# Designing a minibinder for the DH domain of Rho guanine nucleotide exchange factor 15

A protein surface that mixes hydrocarbon side chains with arginines poses a double problem: a binder has to displace water from the nonpolar parts while leaving the charges solvated or paired. The site studied here, on the DH domain of human Rho guanine nucleotide exchange factor 15, was a largely helical surface of this kind.

Target sequence: RMQESLFEVVTSEASYLRSLRLLTDTFVLSQALRDTLTPRDHHTLFSNVQRVQGVSERFLATLLSRVRSSPHISDLCDVVHAHAVGPFSVYVDYVRNQQYQEETYSRLMDTNVRFSAELRRLQSLPKCERLPLPSFLLLPFQRITRLRMLLQNILRQTEEGSSRQENAQKALGAVSKIIERCSAE

Starting minibinder, 87 residues: ETEKERIARAALSFALLFLEKTGDEEKALELYRDFFLVFIGDDEDFDFGEVLKDFSPEEAAVLKRLAERLAAEGNELFERKARQVRQ

Predicted complex (target, then binder):
Amino acid sequence: RMQESLFEVVTSEASYLRSLRLLTDTFVLSQALRDTLTPRDHHTLFSNVQRVQGVSERFLATLLSRVRSSPHISDLCDVVHAHAVGPFSVYVDYVRNQQYQEETYSRLMDTNVRFSAELRRLQSLPKCERLPLPSFLLLPFQRITRLRMLLQNILRQTEEGSSRQENAQKALGAVSKIIERCSAE
Amino acid sequence: ETEKERIARAALSFALLFLEKTGDEEKALELYRDFFLVFIGDDEDFDFGEVLKDFSPEEAAVLKRLAERLAAEGNELFERKARQVRQ
Repeated sequence: RMQESLFEVVTSEASYLRSLRLLTDTFVLSQALRDTLTPRDHHTLFSNVQRVQGVSERFLATLLSRVRSSPHISDLCDVVHAHAVGPFSVYVDYVRNQQYQEETYSRLMDTNVRFSAELRRLQSLPKCERLPLPSFLLLPFQRITRLRMLLQNILRQTEEGSSRQENAQKALGAVSKIIERCSAE
Repeated sequence: ETEKERIARAALSFALLFLEKTGDEEKALELYRDFFLVFIGDDEDFDFGEVLKDFSPEEAAVLKRLAERLAAEGNELFERKARQVRQ
């Protein structure tokens, strides 16, 4: 039960990161799509998502290093806490800019025929699995909120007074602060 | 050993552990796919054969079977990886 929850932190991060890679490789790094946009619109549309991807990459690598060669995962919440108090600040920046991202997307779809045509072409690629660009752009906020829920679940399964409980409390607190900072402004 | 090889070995170890603990081969296939797309992708310089040498014959056989299943699903990336592990 605890092991299933700890596995889920790792497996859900892998799935999330795969989706971020798809977003960046298909849309952010597409020269054809970039050619339809001013540099300002490209920057506003995609924000700091490549930095978010880099943080997720390092986070997942650290999680995997912790669980390597062990038939029993001892604890991952200290890893989560360490990232939440530092590198995860990129999520605050991303989410605070999400309104501008959405406004830019809507304007481009309404006014830029070249952009909308190229975007539809890219979204029809089999690797996108029928997901539109706005769905990918919501992923970082969805991830940090899901991580909070996973930590709440882990905390409920910890023994009173244990080091696992302390680590889960610290991780949950730090991730909750990230989410609070996302909504401030 | 490169950082990519170290991470790949850890990812493969996790996929094997997941499969052993759950018995859920379909989910293990998803993990295998996710880890390799995320950390390795199209890296033609990555040597799967070298990484597999660090696993027991039983473990390597499982990993080869997972790679073959992904190749059979028509995943072009894993078709190349499956050929590497057969050697």

All structures and outcomes described here were predicted by computation, and none was measured in an experiment.

The binder met the target with its first two helices. Helix 1 ran from target A61 and R68 towards F7 and P71, while helix 2 lay against target A14, R18 and L60. Each round applied one or more mutations to the reference, meaning the best design up to that point, and was compared with it. Mutated positions always belong to the binder.

## The hydrophobic centre and its polar borders

Round 1 combined E to K at position 30, F to L at position 35 and K to L at position 81. Predicted affinity rose sharply, and the variant became the reference. On helix 2, K30 formed a hydrogen bond to target S15, where the glutamate had had no stable partner. Binder L35 kept the phenylalanine's contacts with target A14 and L64 and added L60, while binder F39 reached target A61. Position 81, on helix 5, stayed clear of the target. The smaller leucine may have let helix 2 settle more snugly, but no mutation was tested separately.

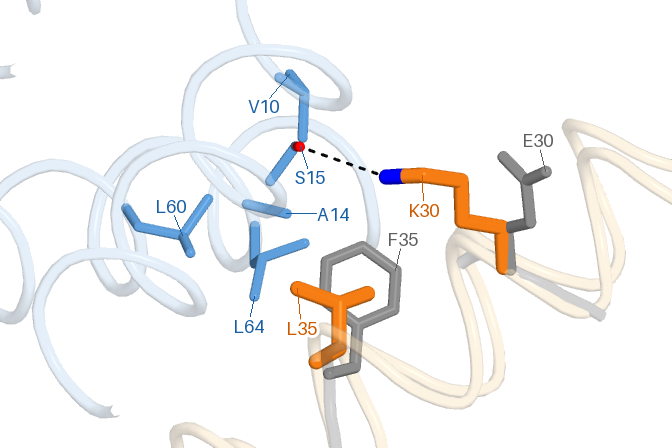
F to L at position 35 and E to K at position 30, with old side chains gray, new ones orange, and target residues including A14, S15, L60 and L64 blue. These views use one predicted model apiece and draw its polar contacts as dashes; the text goes by what most predictions agree on, which may be fewer bonds.

Round 2, F to L at position 14, was predicted to be very harmful. From helix 1, the aromatic ring had spanned target F7, V10, T11, L64 and V67. Leucine no longer reached T11 or L64, and the hydrogen bond from binder R6 to target S65 was among the contacts lost elsewhere. Hydrophobicity alone apparently could not replace the breadth of the ring.

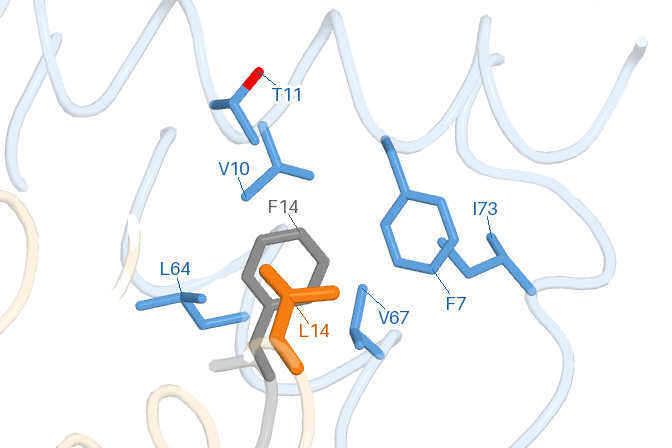
F to L at position 14, among target F7, V10, T11, L64 and V67.

Round 3 paired R to K at position 9 with E to K at position 79. Predicted affinity rose slightly, and both were carried forward. Binder R9 had rested against target R68, bringing positive charges together, whereas K9 made no lasting contact. Relief of that repulsion is plausible, although position 79, off the interface on helix 5, may also have contributed.

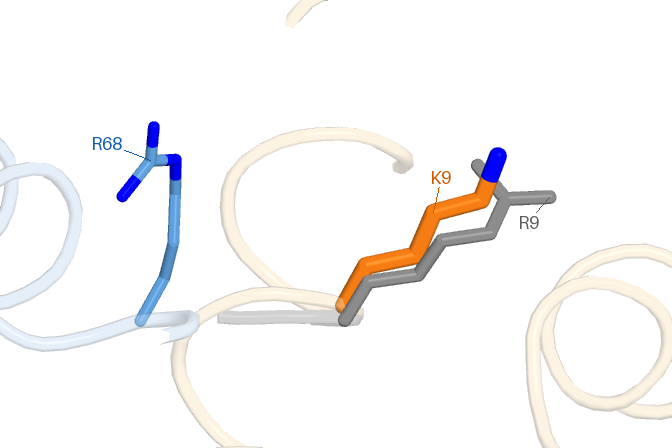
R to K at position 9, beside target R68.

## The end of helix 2 and the neighbouring nonpolar face

In round 4, K to L at position 30 and V to I at position 38 were together predicted to be harmless, and the reference was retained. L30 gave up the hydrogen bond to target S15. I38 preserved the valine's packing against target L17 and R18 and its backbone hydrogen bond to target R21, and also reached target A14. A small loss and a small gain may have cancelled, or neither may have mattered much.

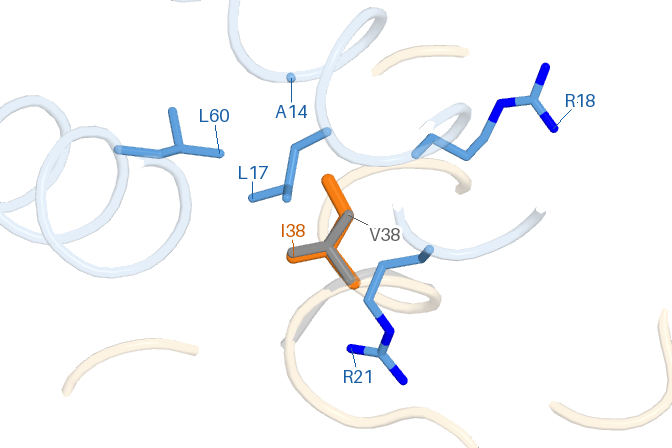
V to I at position 38, with target A14, L17, R18 and R21.

Round 5 changed V to W at position 38, and predicted affinity fell steeply. Tryptophan touched target L17, R21 and E57 but lost the packing on R18 and the backbone hydrogen bond to R21. Further along helix 2, K30 parted from target S15 and D34 from target A14, suggesting that the bulky indole had displaced the helix.

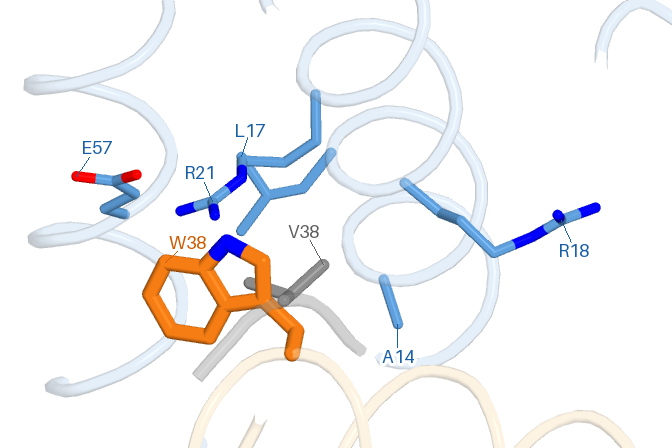
V to W at position 38, with target L17, R18, R21 and E57.

Round 6 brought together F to S at position 18 and F to H at position 39, a pair predicted to be strongly harmful. Binder F18 had covered target F7 and T11, and binder F39 had covered target L60, A61 and L64. The variant could not be placed reliably, so its contacts were unknown. Stripping nonpolar surface from both helices at once was a likely cause.

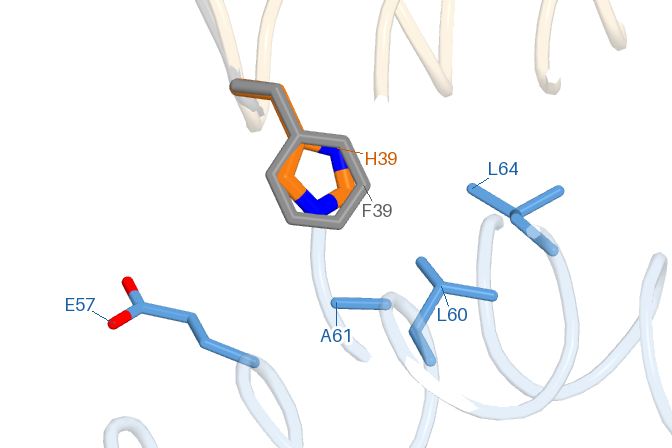
F to H at position 39, near target L60, A61 and L64.

Round 7 introduced A to E at position 10, F to S at position 18 and V to E at position 38. Predicted affinity fell far below that of the reference, and no dependable binding mode emerged. Binder A10 had sat against target L64 and R68, and V38 against target L17 and R18. Despite the nearby arginines, carboxylates may have been costly to bury beside those leucines, though the loss of F18 could also account for the result.

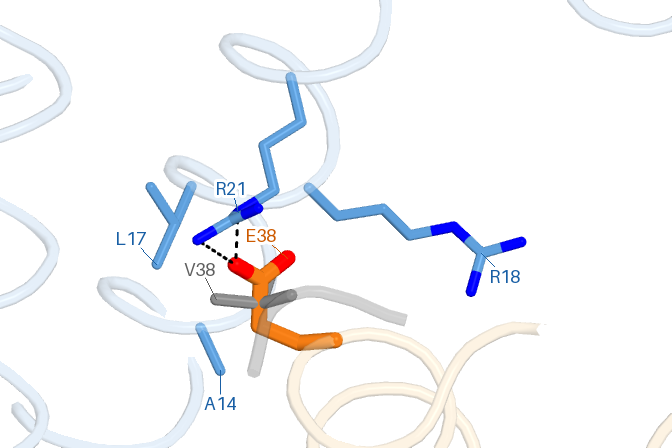
V to E at position 38, near target A14, L17, R18 and R21.

## Behind and beside the binding face

Round 8 made the mutations L to A at position 12 and N to F at position 75, which were predicted to be very harmful. Neither L12 on helix 1 nor N75 in a loop had been in steady contact with the target, yet the variant's placement became uncertain. Interface contacts did not explain this, and a disturbance of the binder's own fold is one possibility.

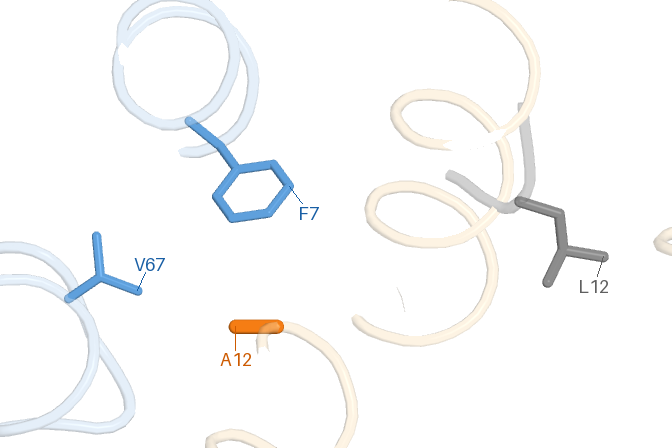
L to A at position 12, with the reference overlaid on the variant's pose and target F7 and V67 drawn.

With S to R at position 13 in round 9, predicted affinity held about level, and the mutation was not kept. The serine had lain against target R68, while the arginine only grazed target V67 and S69. At this edge of helix 1, a long, flexible side chain presumably had room to keep its charge in water.

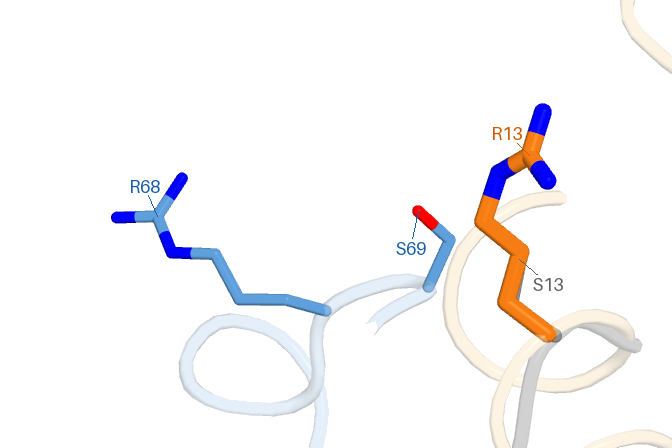
S to R at position 13, beside target R68 and S69.

Round 10, R to L at position 33, was predicted to be harmful, though with some doubt. The arginine on helix 2 had no persistent target partner in this reference, and leucine merely brushed target R18. Binder I7 lost its packing on target A61, while K9 gained a backbone hydrogen bond to target R68. These shifts offered no clear explanation.

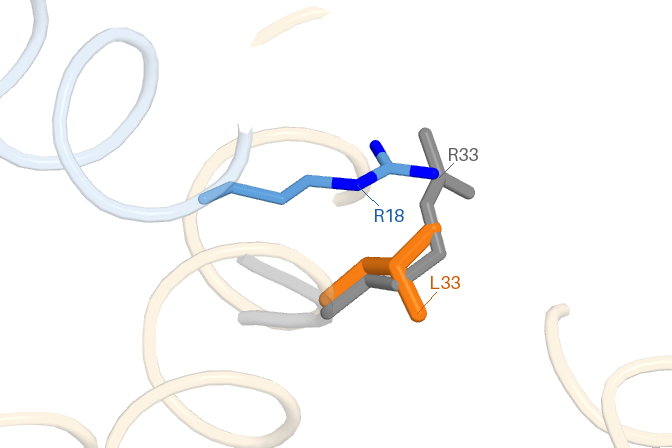
R to L at position 33, beside target R18.

## The contact faces of helices 1 and 2

In round 11, D to Q at position 34 accompanied V to Q at position 38, and predicted affinity fell heavily. Binder D34 had packed against target A14 and R18 and formed a salt bridge with the latter. Neutral glutamine could not supply that charge, and at position 38 it replaced a compact hydrocarbon with a polar amide. Either change could have mattered, but the modelled complex was too uncertain to interpret.

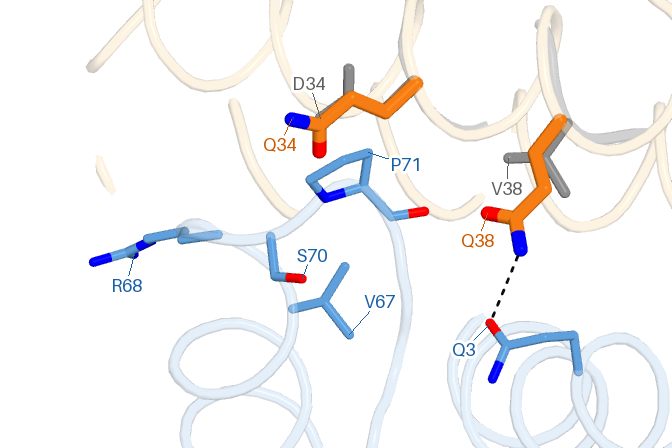
D to Q at position 34 and V to Q at position 38, with the reference overlaid on the variant's pose and target V67, R68, S70 and P71 drawn.

Round 12 combined F to K at position 14, L to M at position 35 and F to V at position 39. The set was predicted to be severely harmful and gave no trustworthy pose. The original side chains had all converged on target L64. A charge in place of the central ring and a shorter residue at position 39 probably broke up this cluster, although the individual effects could not be separated.

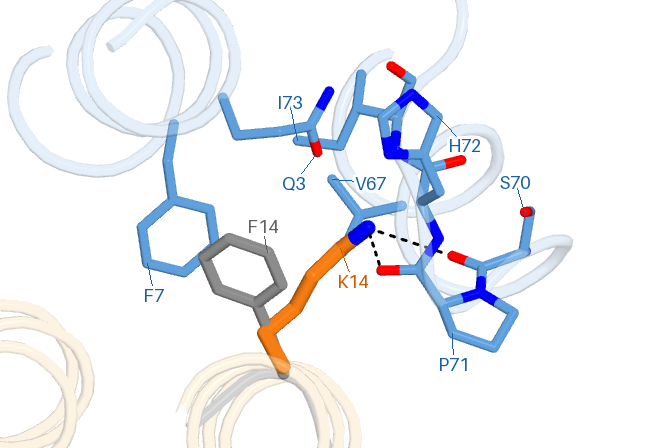
F to K at position 14, with the reference overlaid on the variant's pose and target F7, V67, P71 and I73 drawn.

Round 13 joined L to V at position 17 with F to V at position 39, and the fall in predicted affinity was large. Binder V17 still packed against target F7 and P71. V39, however, lost target L60 and A61 and scarcely reached L64, which also slipped away from binder F14. The contacts pointed to position 39 as the likelier cause without isolating it.

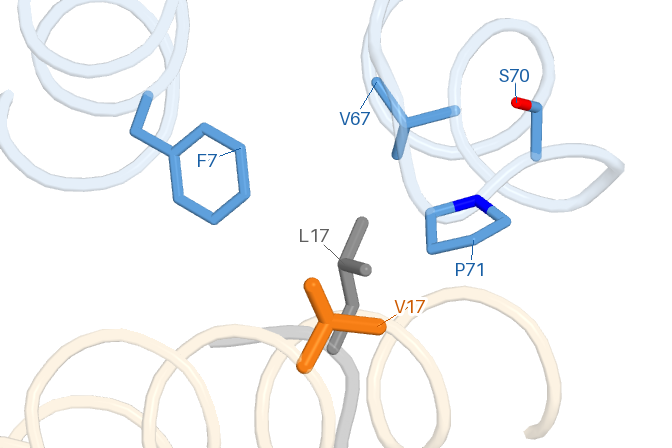
L to V at position 17, with target F7, V67, S70 and P71.

## The rim around target R18

Round 14, L to E at position 37, was predicted to be slightly helpful and supplied the new reference. The leucine on helix 2 had only skimmed target R18 and R21. Glutamate packed against R18 and formed a salt bridge with it, alongside the one from binder D34. An acid seemed to suit this rim position, where there was little hydrophobic contact to sacrifice.

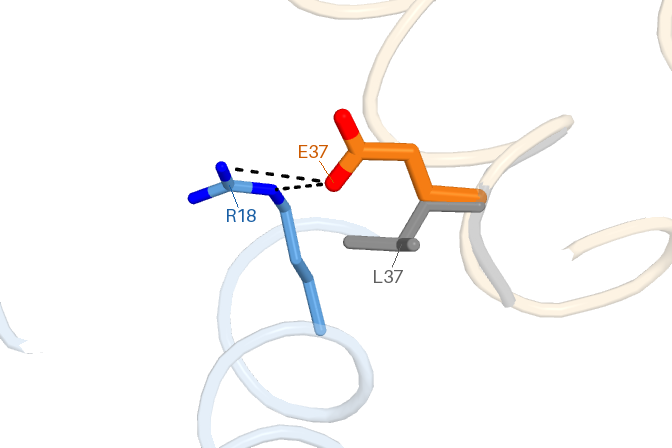
L to E at position 37, beside target R18.

Round 15 comprised L to A at position 29, R to L at position 33 and V to A at position 38. Predicted affinity was essentially unchanged, so the reference stood. Position 29 lay off the interface. Binder R33 now sat against target R18, and leucine kept that packing without the like charge. A38 lost target R18 but retained target L17 and the backbone hydrogen bond to R21, while binder K30 lost its bond to target S15. Reduced repulsion may have offset these losses.

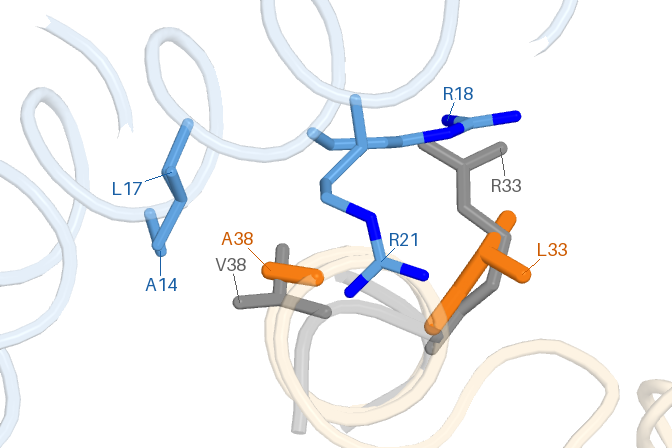
V to A at position 38 and R to L at position 33, with target A14, L17, R18 and R21.

## The margins of the hydrophobic patch

In round 16, I to V at position 7 was predicted to be harmless and was not adopted. Both side chains made only glancing contact with target A61, so removing a methyl group early in helix 1 probably changed little buried surface.

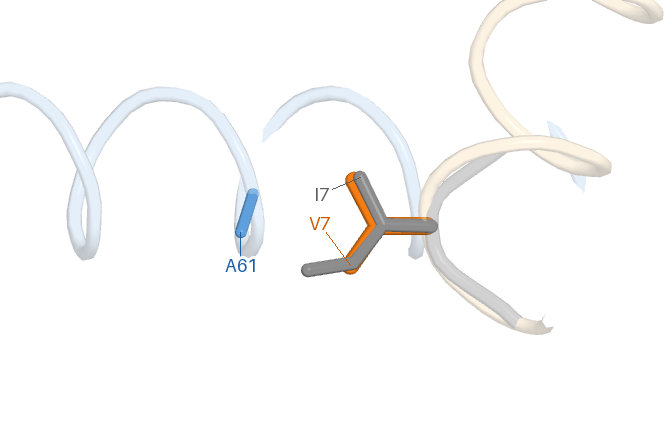
I to V at position 7, beside target A61.

Round 17 tested V to I at position 38 on its own, and predicted affinity fell. Isoleucine packed against target A14, L17 and R21 and kept the backbone hydrogen bond, but neither it nor binder E37 packed on target R18 any longer. The same mutation had been tolerated in round 4, with leucines at binder positions 30 and 37. Its cost therefore seemed to depend on its neighbours, perhaps through the fit of E37 against the arginine.

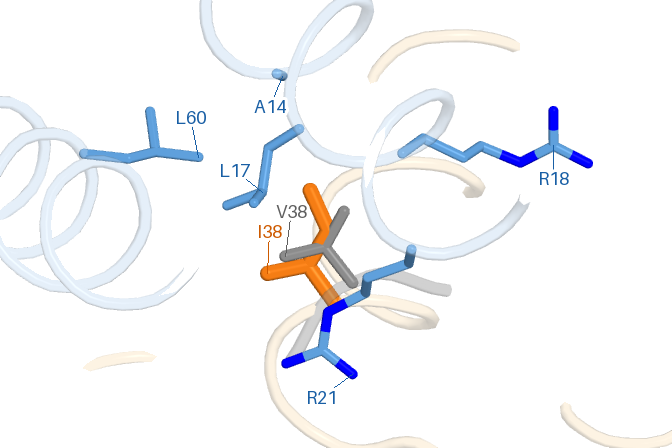
V to I at position 38, among target A14, L17, R18, R21 and L60.

Round 18, L to W at position 17, was predicted to be harmful. Tryptophan kept target F7 and P71, extended to H72 and I73, and formed a hydrogen bond with the P71 backbone. Meanwhile, binder F14 and F18 both lost contact with target T11. The added contacts on the target's loop appeared to come at the expense of more valuable central packing.

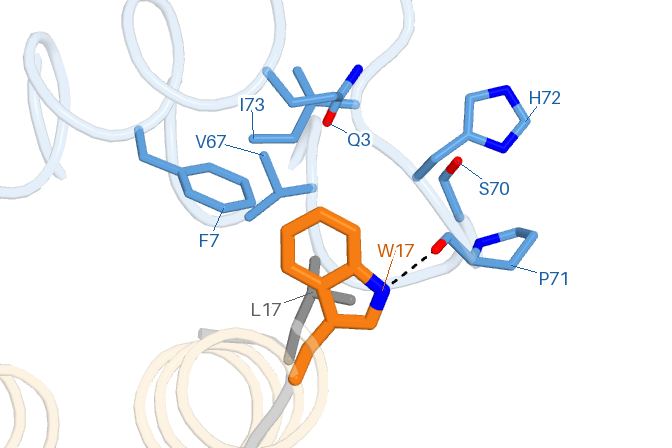
L to W at position 17, with target F7, P71, H72 and I73.

## The interface as a whole

The best design was the reference from round 14, with a predicted affinity far above that of the start and a confidently modelled interface. It carried R to K at position 9, E to K at position 30, F to L at position 35, L to E at position 37, E to K at position 79 and K to L at position 81.

Final sequence: ETEKERIAKAALSFALLFLEKTGDEEKALKLYRDLFEVFIGDDEDFDFGEVLKDFSPEEAAVLKRLAERLAAEGNELFKRLARQVRQ

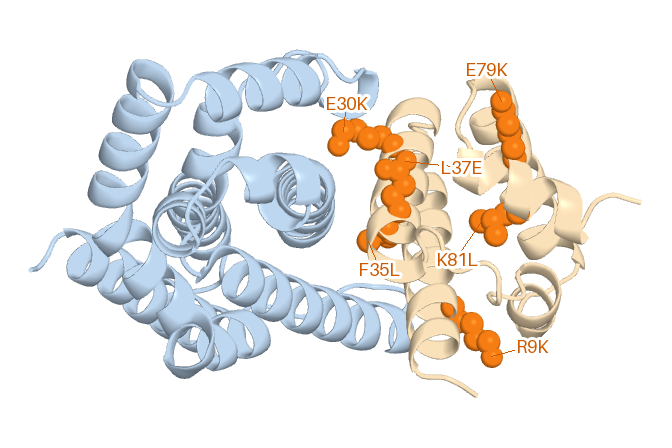
The whole final complex, with the target pale blue, the binder pale orange and side chains that differ from the start shown as orange spheres.

The predictions favored a broad nonpolar centre. Phenylalanine at binder position 14, spanning target F7 to L64, had the most direct support. Evidence for F18 over target F7 and T11, and for L35 and F39 around target L60 and L64, came from combined mutations. Flanking positions did best with moderate size: leucine at 17 and valine at 38, with alanine at 38 tolerated in one combination.

At the rim, the predictions favored acids at binder positions 34 and 37 facing target R18 and, more tentatively, a hydrogen bond donor at 30 for target S15 and no positive charge pressed against target R68. They argued against shrinking the central aromatics, putting polar or charged groups into the nonpolar face, and placing tryptophan at 17 or 38. They also urged care with positions such as 12 and 75, which may support the binding face without touching the target.